User: The target is the putative non-heme bromoperoxidase BpoC from Actinomycetes: MLIPTHPDSTTVLDVEVTGSGEPLLLIAGMSAHREMWTDELLGALTRHFEVAVYDHRGIGGSSRAEGAFTIADLAGDASGVLDGLGWDTAHVLGTSMGGMVAQELVLAHPDRVRSLVLGCTTAGGPGAIGTSGALRLVEAIASRDAARVARTAFEVNLSPEFCSGDGAFDRFTRSSTLRKVPSAVVAYQAAACGGHDTRDRLATISVPTTVIHGDVDEVIGVAEGERLAAGIPGATLERWPGVGHMFWWERPEQTAEITIRTAKSARA

The starting nanobody is: QVQLVESGGGLVQAGGSLRLSCAASGSISGSLFMGWYRQAPGKQRELVAAIVLEERIDYADSVKGRFTLSRDNAKNTVYLQMNSLKPEDTAVYYCNVVGAGAYWGQGTQVTVSS

This is the structural model for those sequences.
């Protein structure tokens, strides 16, 4: 369905809702679209939640981005999705850039978020972004070589063990090309991530929170997940050995289990 | 590793002008994004102006017609010409470049007195 997210804006987001139960919003990362959550993760989540996935502005079926934006602007979009669905509150799972968006969402609208799962993400600050994997991704995009972008994205986002699996590259490239992801929008998203900084506000987050982070993540180092969990009162850390940036691809059942467990803490 | 050094901030009366410079220690050619953010006390950091994919220049609505972004690739420098300054423009201005990495400067203070 198409949801206008702002009363006086041309921003209209392509949202898909599936399953039944308490409302759960999934917020995707940079260069991703709503089909990249995988059938395995969504199959597990939709048995327990009414799950909304959506394309960010400028991505896939969503309206074009009309210029640069910030993580706070994308959090406003997420709030607009909740409004358009008639969801007074929701559980939230955000990954990478989507984890930054989820942080700004709960900080701006603490009464709209029932529980929070922050995956492969950071509170920002010096050195939070600019890891070797992030640098290789940006260089590949700047080269405008589609084959280099595809190979680099695969190798940087997934663990060496996952990458060595039969057909893993073909699965990744088929999924990543299912919906339109313009290079200019990815550049806007990268800049938005670079400007993200919630470090001084994390202590005000009061909802049940779990941080998930793979310890071989080459895009956002696991130390960022550790700092994030330490900054949020009562947050727990799921540090996963040998898992890369796209942890929900590598451990979909565990991702679903953590999401369900975190949501149950909100009802306790 | 690229380092960014902002300069050109200072105190100016409303209606005045300033020119900010962001000197990079390495090449900024081929960058995905080059621009300026600002952060006022107690506010979130916001985008001011950016060059995207070396072609498109975008401005925040609040600065359109008053600010002009430009670059000199030979000098590895990004410029922000700020005209018709308002007290609302008071902030720390940060240069940001996204290319071979994502880099930020330390910021330069702009104070516009009423």
């Amino acid at each position: 369905m198409l949801i206008p997210t702002h009363p006086d804006s041309t921003t209209v987001l392509d949202v898909e809702v599936t399953g039944s139960g308490e409302p759960l919003l999934l917020i995707a990362g940079m260069s991703a679209h709503r089909e990249m959550w995988t059938d395995e993760l969504l199959g597990a989540l939709t048995r327990h939640f009414e799950v909304a996935v959506y394309d960010h502005r400028g991505i896939g079926g969503s309206s074009r981005a009309e210029g640069a934006f910030t993580i706070a602007d994308l959090a406003g979009d997420a709030s607009g999705v909740l409004d358009g669905l008639g969801w007074d509150t929701a559980h939230v799972l955000g990954t990478s850039m989507g984890g930054m968006v989820a942080q700004e969402l709960v900080l701006a609208h603490p009464d709209r978020v029932r529980s929070l799962v922050l995956g492969c993400t950071t509170a920002g600050g010096p050195g939070a972004i600019g890891t070797s994997g992030a640098l290789r991704l940006v260089e590949a995009i700047a080269s405008r070589d589609a084959a280099r972008v595809a190979r680099t994205a695969f190798e940087v986002n997934l663990s060496p063990e996952f990458c060595s699996g039969d057909g893993a590259f073909d699965r990744f490239t088929r999924s990543s090309t299912l919906r339109k992801v313009p290079s200019a929008v990815v550049a806007y998203q990268a800049a938005a991530c670079g400007g993200h900084d919630t470090r001084d506000r994390l202590a005000t987050i009061s909802v049940p929170t779990t941080v998930i982070h793979g310890d071989v993540d080459e895009v956002i180092g696991v130390a960022e997940g550790e700092r994030l969990a330490a900054g949020i009162p009562g947050a727990t850390l799921e540090r996963w050995p040998g898992v890369g940036h796209m942890f929900w691809w590598e451990r979909p059942e565990q991702t679903a289990e953590i999401t369900i467990r975190t949501a149950k803490s909100a009802r306790a | 590793q690229v380092q960014l050094v902002e300069s050109g901030g200072g105190l100016v009366q409303a209606g005045g002008s300033l020119r900010l410079s962001c000197a990079a220690s390495g090449s900024i050619s081929g960058s995905l994004f080059m621009g300026w953010y600002r952060q006022a006390p107690g506010k979130q950091r916001e985008l001011v102006a950016a060059i995207v994919l070396e072609e498109r220049i975008d401005y925040a609505d609040s600065v359109k017609g008053r600010f002009t972004l430009s670059r000199d690739n030979a000098k590895n420098t990004v410029y922000l010409q700020m005209n018709s300054l308002k007290p609302e423009d008071t902030a720390v201005y940060y240069c940001n470049v996204v290319g071979a990495g994502a880099y930020w400067g330390q910021g330069t203070q702009v104070t516009v007195s009423s």

All structures and changes in binding here are computed, not measured.

The first design combines D58E and V98W. Binder D58, in CDR2, hydrogen-bonds to and rests against target Y188, while V98, in CDR3, contacts target A190. What is the binding consequence?

Model: Reduced binding is predicted, so the starting nanobody remains the incumbent. No reliable pose emerges. Both side chains grow and may crowd the interface, but their effects cannot be separated.

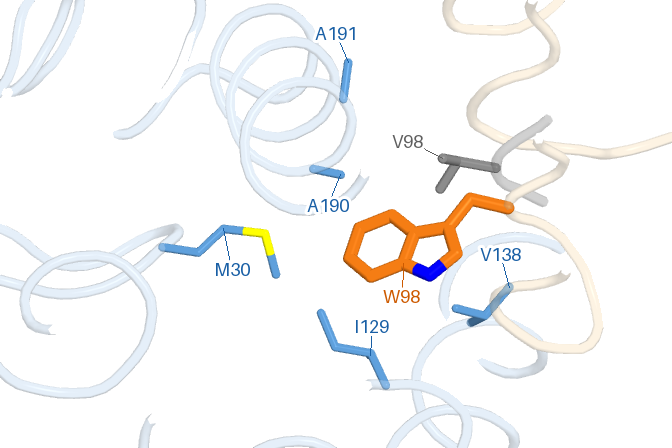
V98W near target I129, V138, A190 and A191, with the old side chain gray, the new one orange and target residues blue. Each close-up shows one of several predicted models, with close polar atoms joined by dashes; the text follows the consensus of the predictions, so the two can differ.

User: Binder L53, in CDR2, lies against target S183, A184 and A187. Would L53V mature affinity?

Model: No, it erodes predicted affinity. The binder's placement is uncertain, leaving no contacts to explain why.

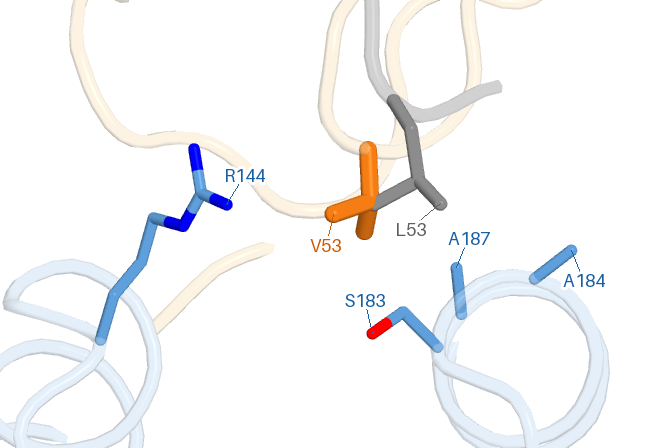
L53V near target R144, S183, A184 and A187.

User: Binder L32, in CDR1, touches target V138 and I141, and V98 meets target A190. Would L32N with V98D disrupt binding?

Model: Yes, predicted binding is severely disrupted, with no dependable pose. Two nonpolar contacts receive polar groups, which are probably costly to remove from water.

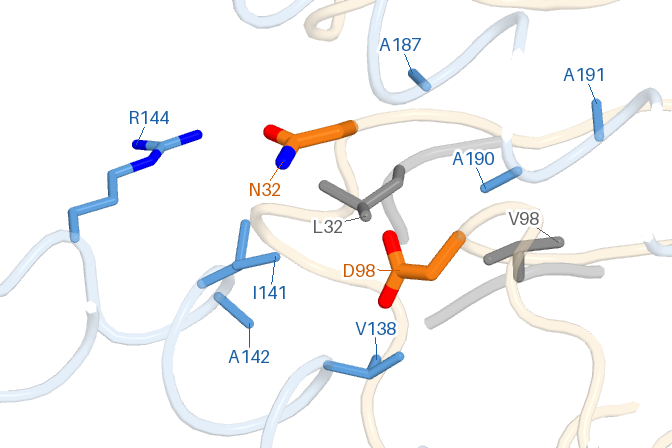
L32N and V98D near target V138, I141 and A190.

User: Next come D58E and A100V. Binder D58 bonds to target Y188, and A100, in CDR3, grazes target L135 and V138. How does binding respond?

Model: It is predicted to weaken, and the pose is unresolved. Both designs containing D58E lose ground, hinting that glutamate's extra length fits poorly, though neither isolates it.

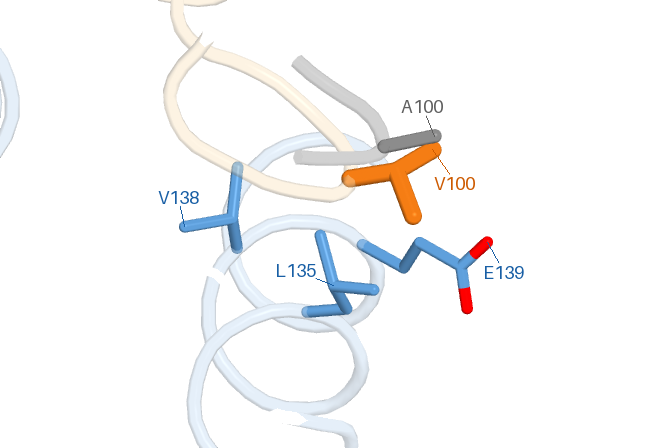
A100V overlaid on the incumbent's pose, near target L135, V138 and E139.

User: Would L32T, replacing the leucine against target V138 and I141, count as affinity-maturing?

Model: No, computed affinity falls. The geometry is uncertain, but the shorter, more polar threonine may cover that hydrophobic patch less well.

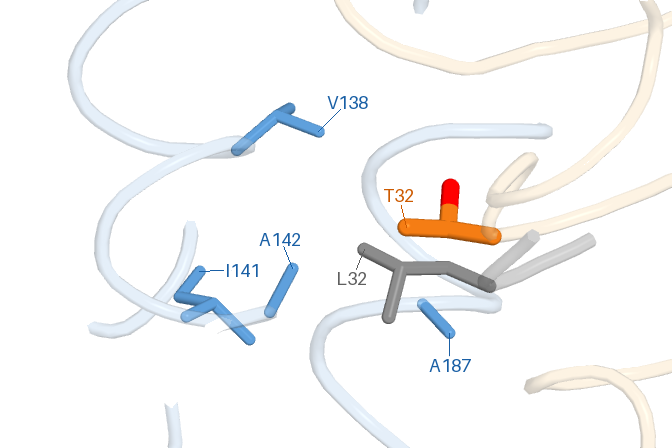
L32T near target V138, I141, A142 and A187.

User: Would D58M, at the aspartate bonded to target Y188, disrupt binding?

Model: Yes, binding is expected to suffer. There is no trustworthy pose, but methionine probably cannot replace the carboxylate's hydrogen bond to the tyrosine.

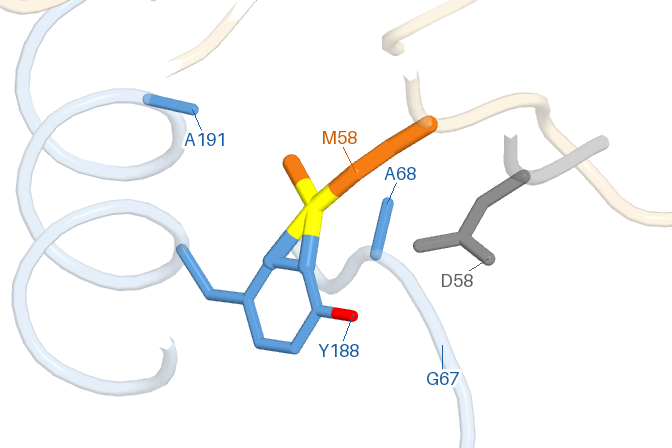
D58M near target G67, A68, Y188 and A191.

User: Binder F33, in CDR1, sits against target A191. Summarise the effect of F33R.

Model: Greatly reduced binding is predicted, without a settled pose. Arginine likely brings charge to a spot that suits an aromatic ring.

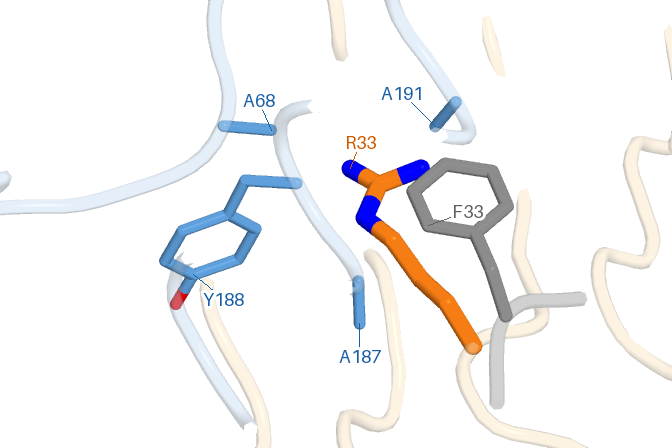
F33R near target A68, A187, Y188 and A191.

User: Does L32D, again at the contact with target V138 and I141, mature affinity?

Model: No, modelled affinity drops sharply, and the pose is unclear. It fares worse than threonine, consistent with a charge being harder to bury against nonpolar side chains.

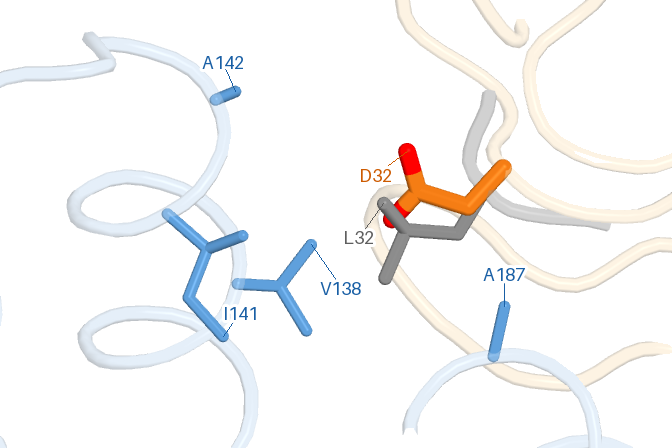
L32D near target V138, I141, A142 and A187.

User: Would L53Q, where leucine meets target S183, A184 and A187, disrupt binding?

Model: Yes, predicted binding declines. Glutamine's long polar side chain may fit these small helix residues poorly, though no reliable pose supports that idea.

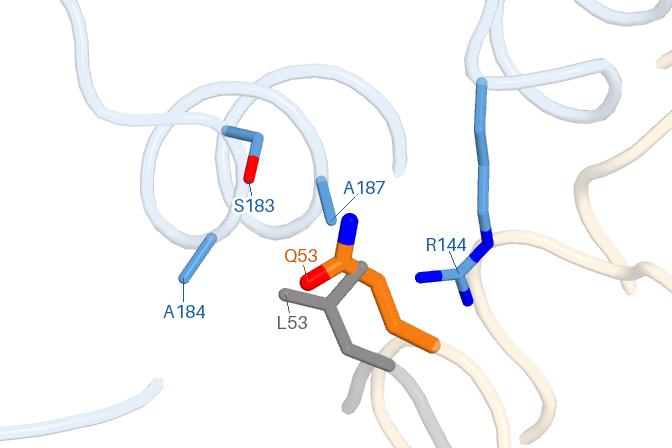
L53Q near target R144, S183, A184 and A187.

User: Binder V52, in CDR2, leans on target Y188, while G101, in CDR3, has no consistent partner. What do V52R and G101R do together?

Model: They greatly reduce predicted binding and leave the placement unresolved. Bulk and charge beside target Y188 are a plausible cause, but either swap could be responsible.

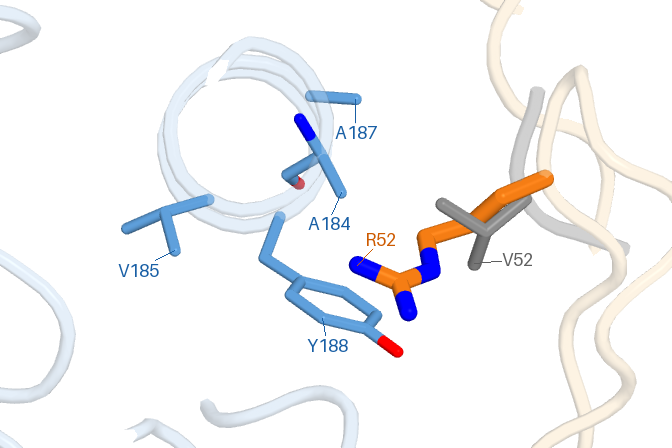
V52R overlaid on the incumbent's pose, near target A184, A187 and Y188.

User: L53T with G101A changes the leucine on target S183, A184 and A187, plus that unpartnered glycine. Is this affinity-maturing?

Model: Yes, predicted affinity improves, and this design becomes the incumbent. Binder T53 keeps target S183 and A184, and A101 brushes target I129 and G130. Elsewhere, binder E54 gains a salt bridge to target R144, L32 reaches target A190, and R56 meets target A184.

Threonine may let CDR2 settle differently, or alanine may stiffen CDR3. Neither swap is isolated, and the similarly sized valine loses at position 53, so smaller size alone is no explanation.

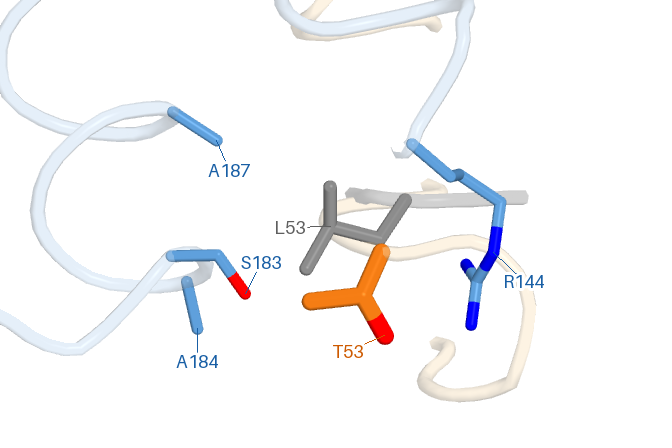
L53T near target R144, S183, A184 and A187.

User: Binder E54, in CDR2, now pairs with target R144. Would E54R disrupt binding?

Model: Yes, the predicted loss is large. Binder R54 lies against target R144, and L32 loses target A190. Turning a salt bridge into repulsion between positive charges is the likely cause.

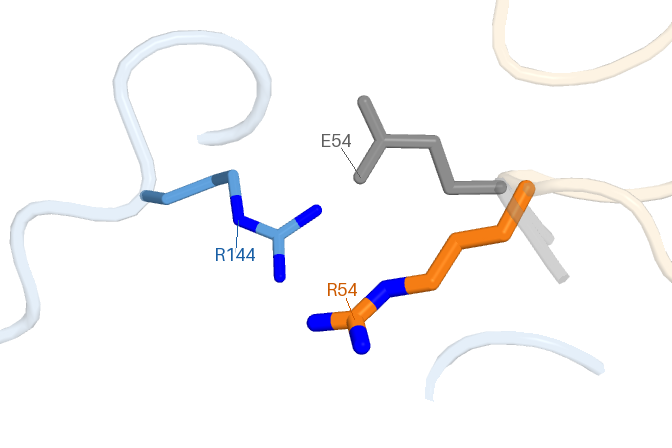
E54R beside target R144.

User: Binder V52 contacts target Y188, and G99, in CDR3, skims target V138. What follows from V52W with G99A?

Model: Much weaker predicted binding, with no convincing pose. Both designs that enlarge V52 fare badly, suggesting limited room, although each carries a second swap.

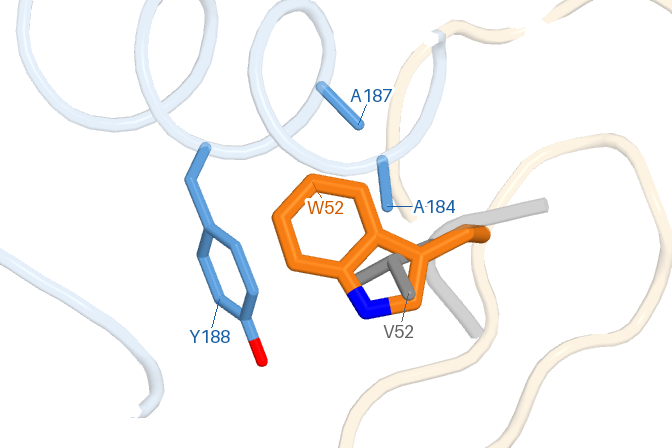
V52W overlaid on the incumbent's pose, near target A184, A187 and Y188.

User: In the incumbent, F33 touches target Y188 and A191. Would F33W mature affinity?

Model: Yes, computed affinity rises, and the swap is kept. W33 retains those contacts and adds target A187, so its broader ring probably covers more of the helix. Binder R56 gains a hydrogen bond to target Y188, as does framework W104 to the backbone of target G194. Binder L47 loses target A68, and R56 loses target A184.

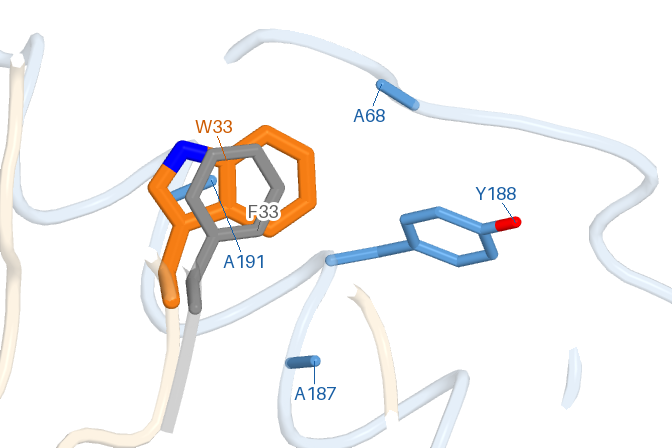
F33W near target A68, A187, Y188 and A191.

User: Binder G99 makes only glancing contact with target V138. Would G99L disrupt binding?

Model: No, it enhances predicted binding and joins the incumbent. L99 still only grazes target V138, while hydrogen bonds from binder A100 and W104 to the backbones of target G130 and G194, respectively, disappear. The contacts do not explain the gain.

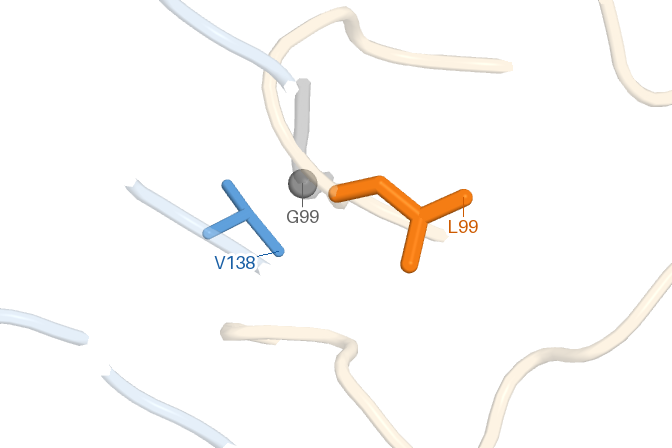
G99L beside target V138.

User: Binder T53 rests on target S183 and A184, and A102, in CDR3, on target G194. Summarise the effect of T53L with A102S.

Model: Reduced binding is predicted, so the incumbent stands. L53 touches target S183 and A187, while S102 keeps target G194 and hydrogen-bonds to its backbone. Binder W33 trades target A187 for A68, L32 loses target A190, and V52 loses target Y188. The lost packing may outweigh the new bond, but neither swap can be blamed alone.

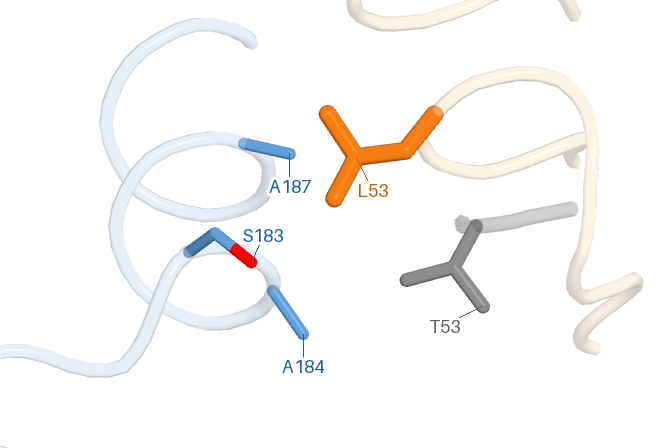
T53L near target S183, A184 and A187.

User: Which design is best overall, and what does this target want?

Model: The best carries F33W, L53T, G99L and G101A, and is predicted to bind far better than the start, with a confidently modelled interface: QVQLVESGGGLVQAGGSLRLSCAASGSISGSLWMGWYRQAPGKQRELVAAIVTEERIDYADSVKGRFTLSRDNAKNTVYLQMNSLKPEDTAVYYCNVVLAAAYWGQGTQVTVSS

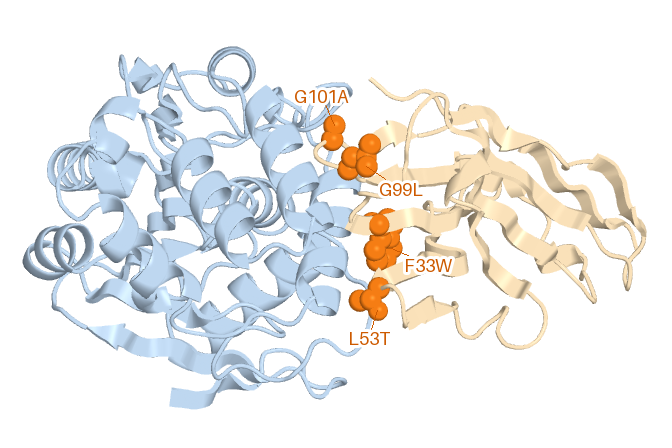
The final complex, with the target pale blue, the binder pale orange and side chains that differ from the start as orange spheres.

The predictions favor nonpolar coverage of the target's alanine-rich helical face. That means tryptophan at binder position 33 over target A187, Y188 and A191, hydrophobic L32 and V98 on target A190, and compact V52 and T53 around target A184. In CDR3, small A100 and A102 meet target A134 and G194. L99 helps for unclear reasons, and T53 and A101 are supported as a pair.

They also favor specific polar partners: acidic binder E54 opposite target R144, and binder R56 and D58 hydrogen-bonding to target Y188. They argue against polar residues at binder position 32, arginine at 33 or 54, and replacing D58. Less certainly, since the evidence comes from paired swaps, they disfavor bulk or charge at 52 and 98.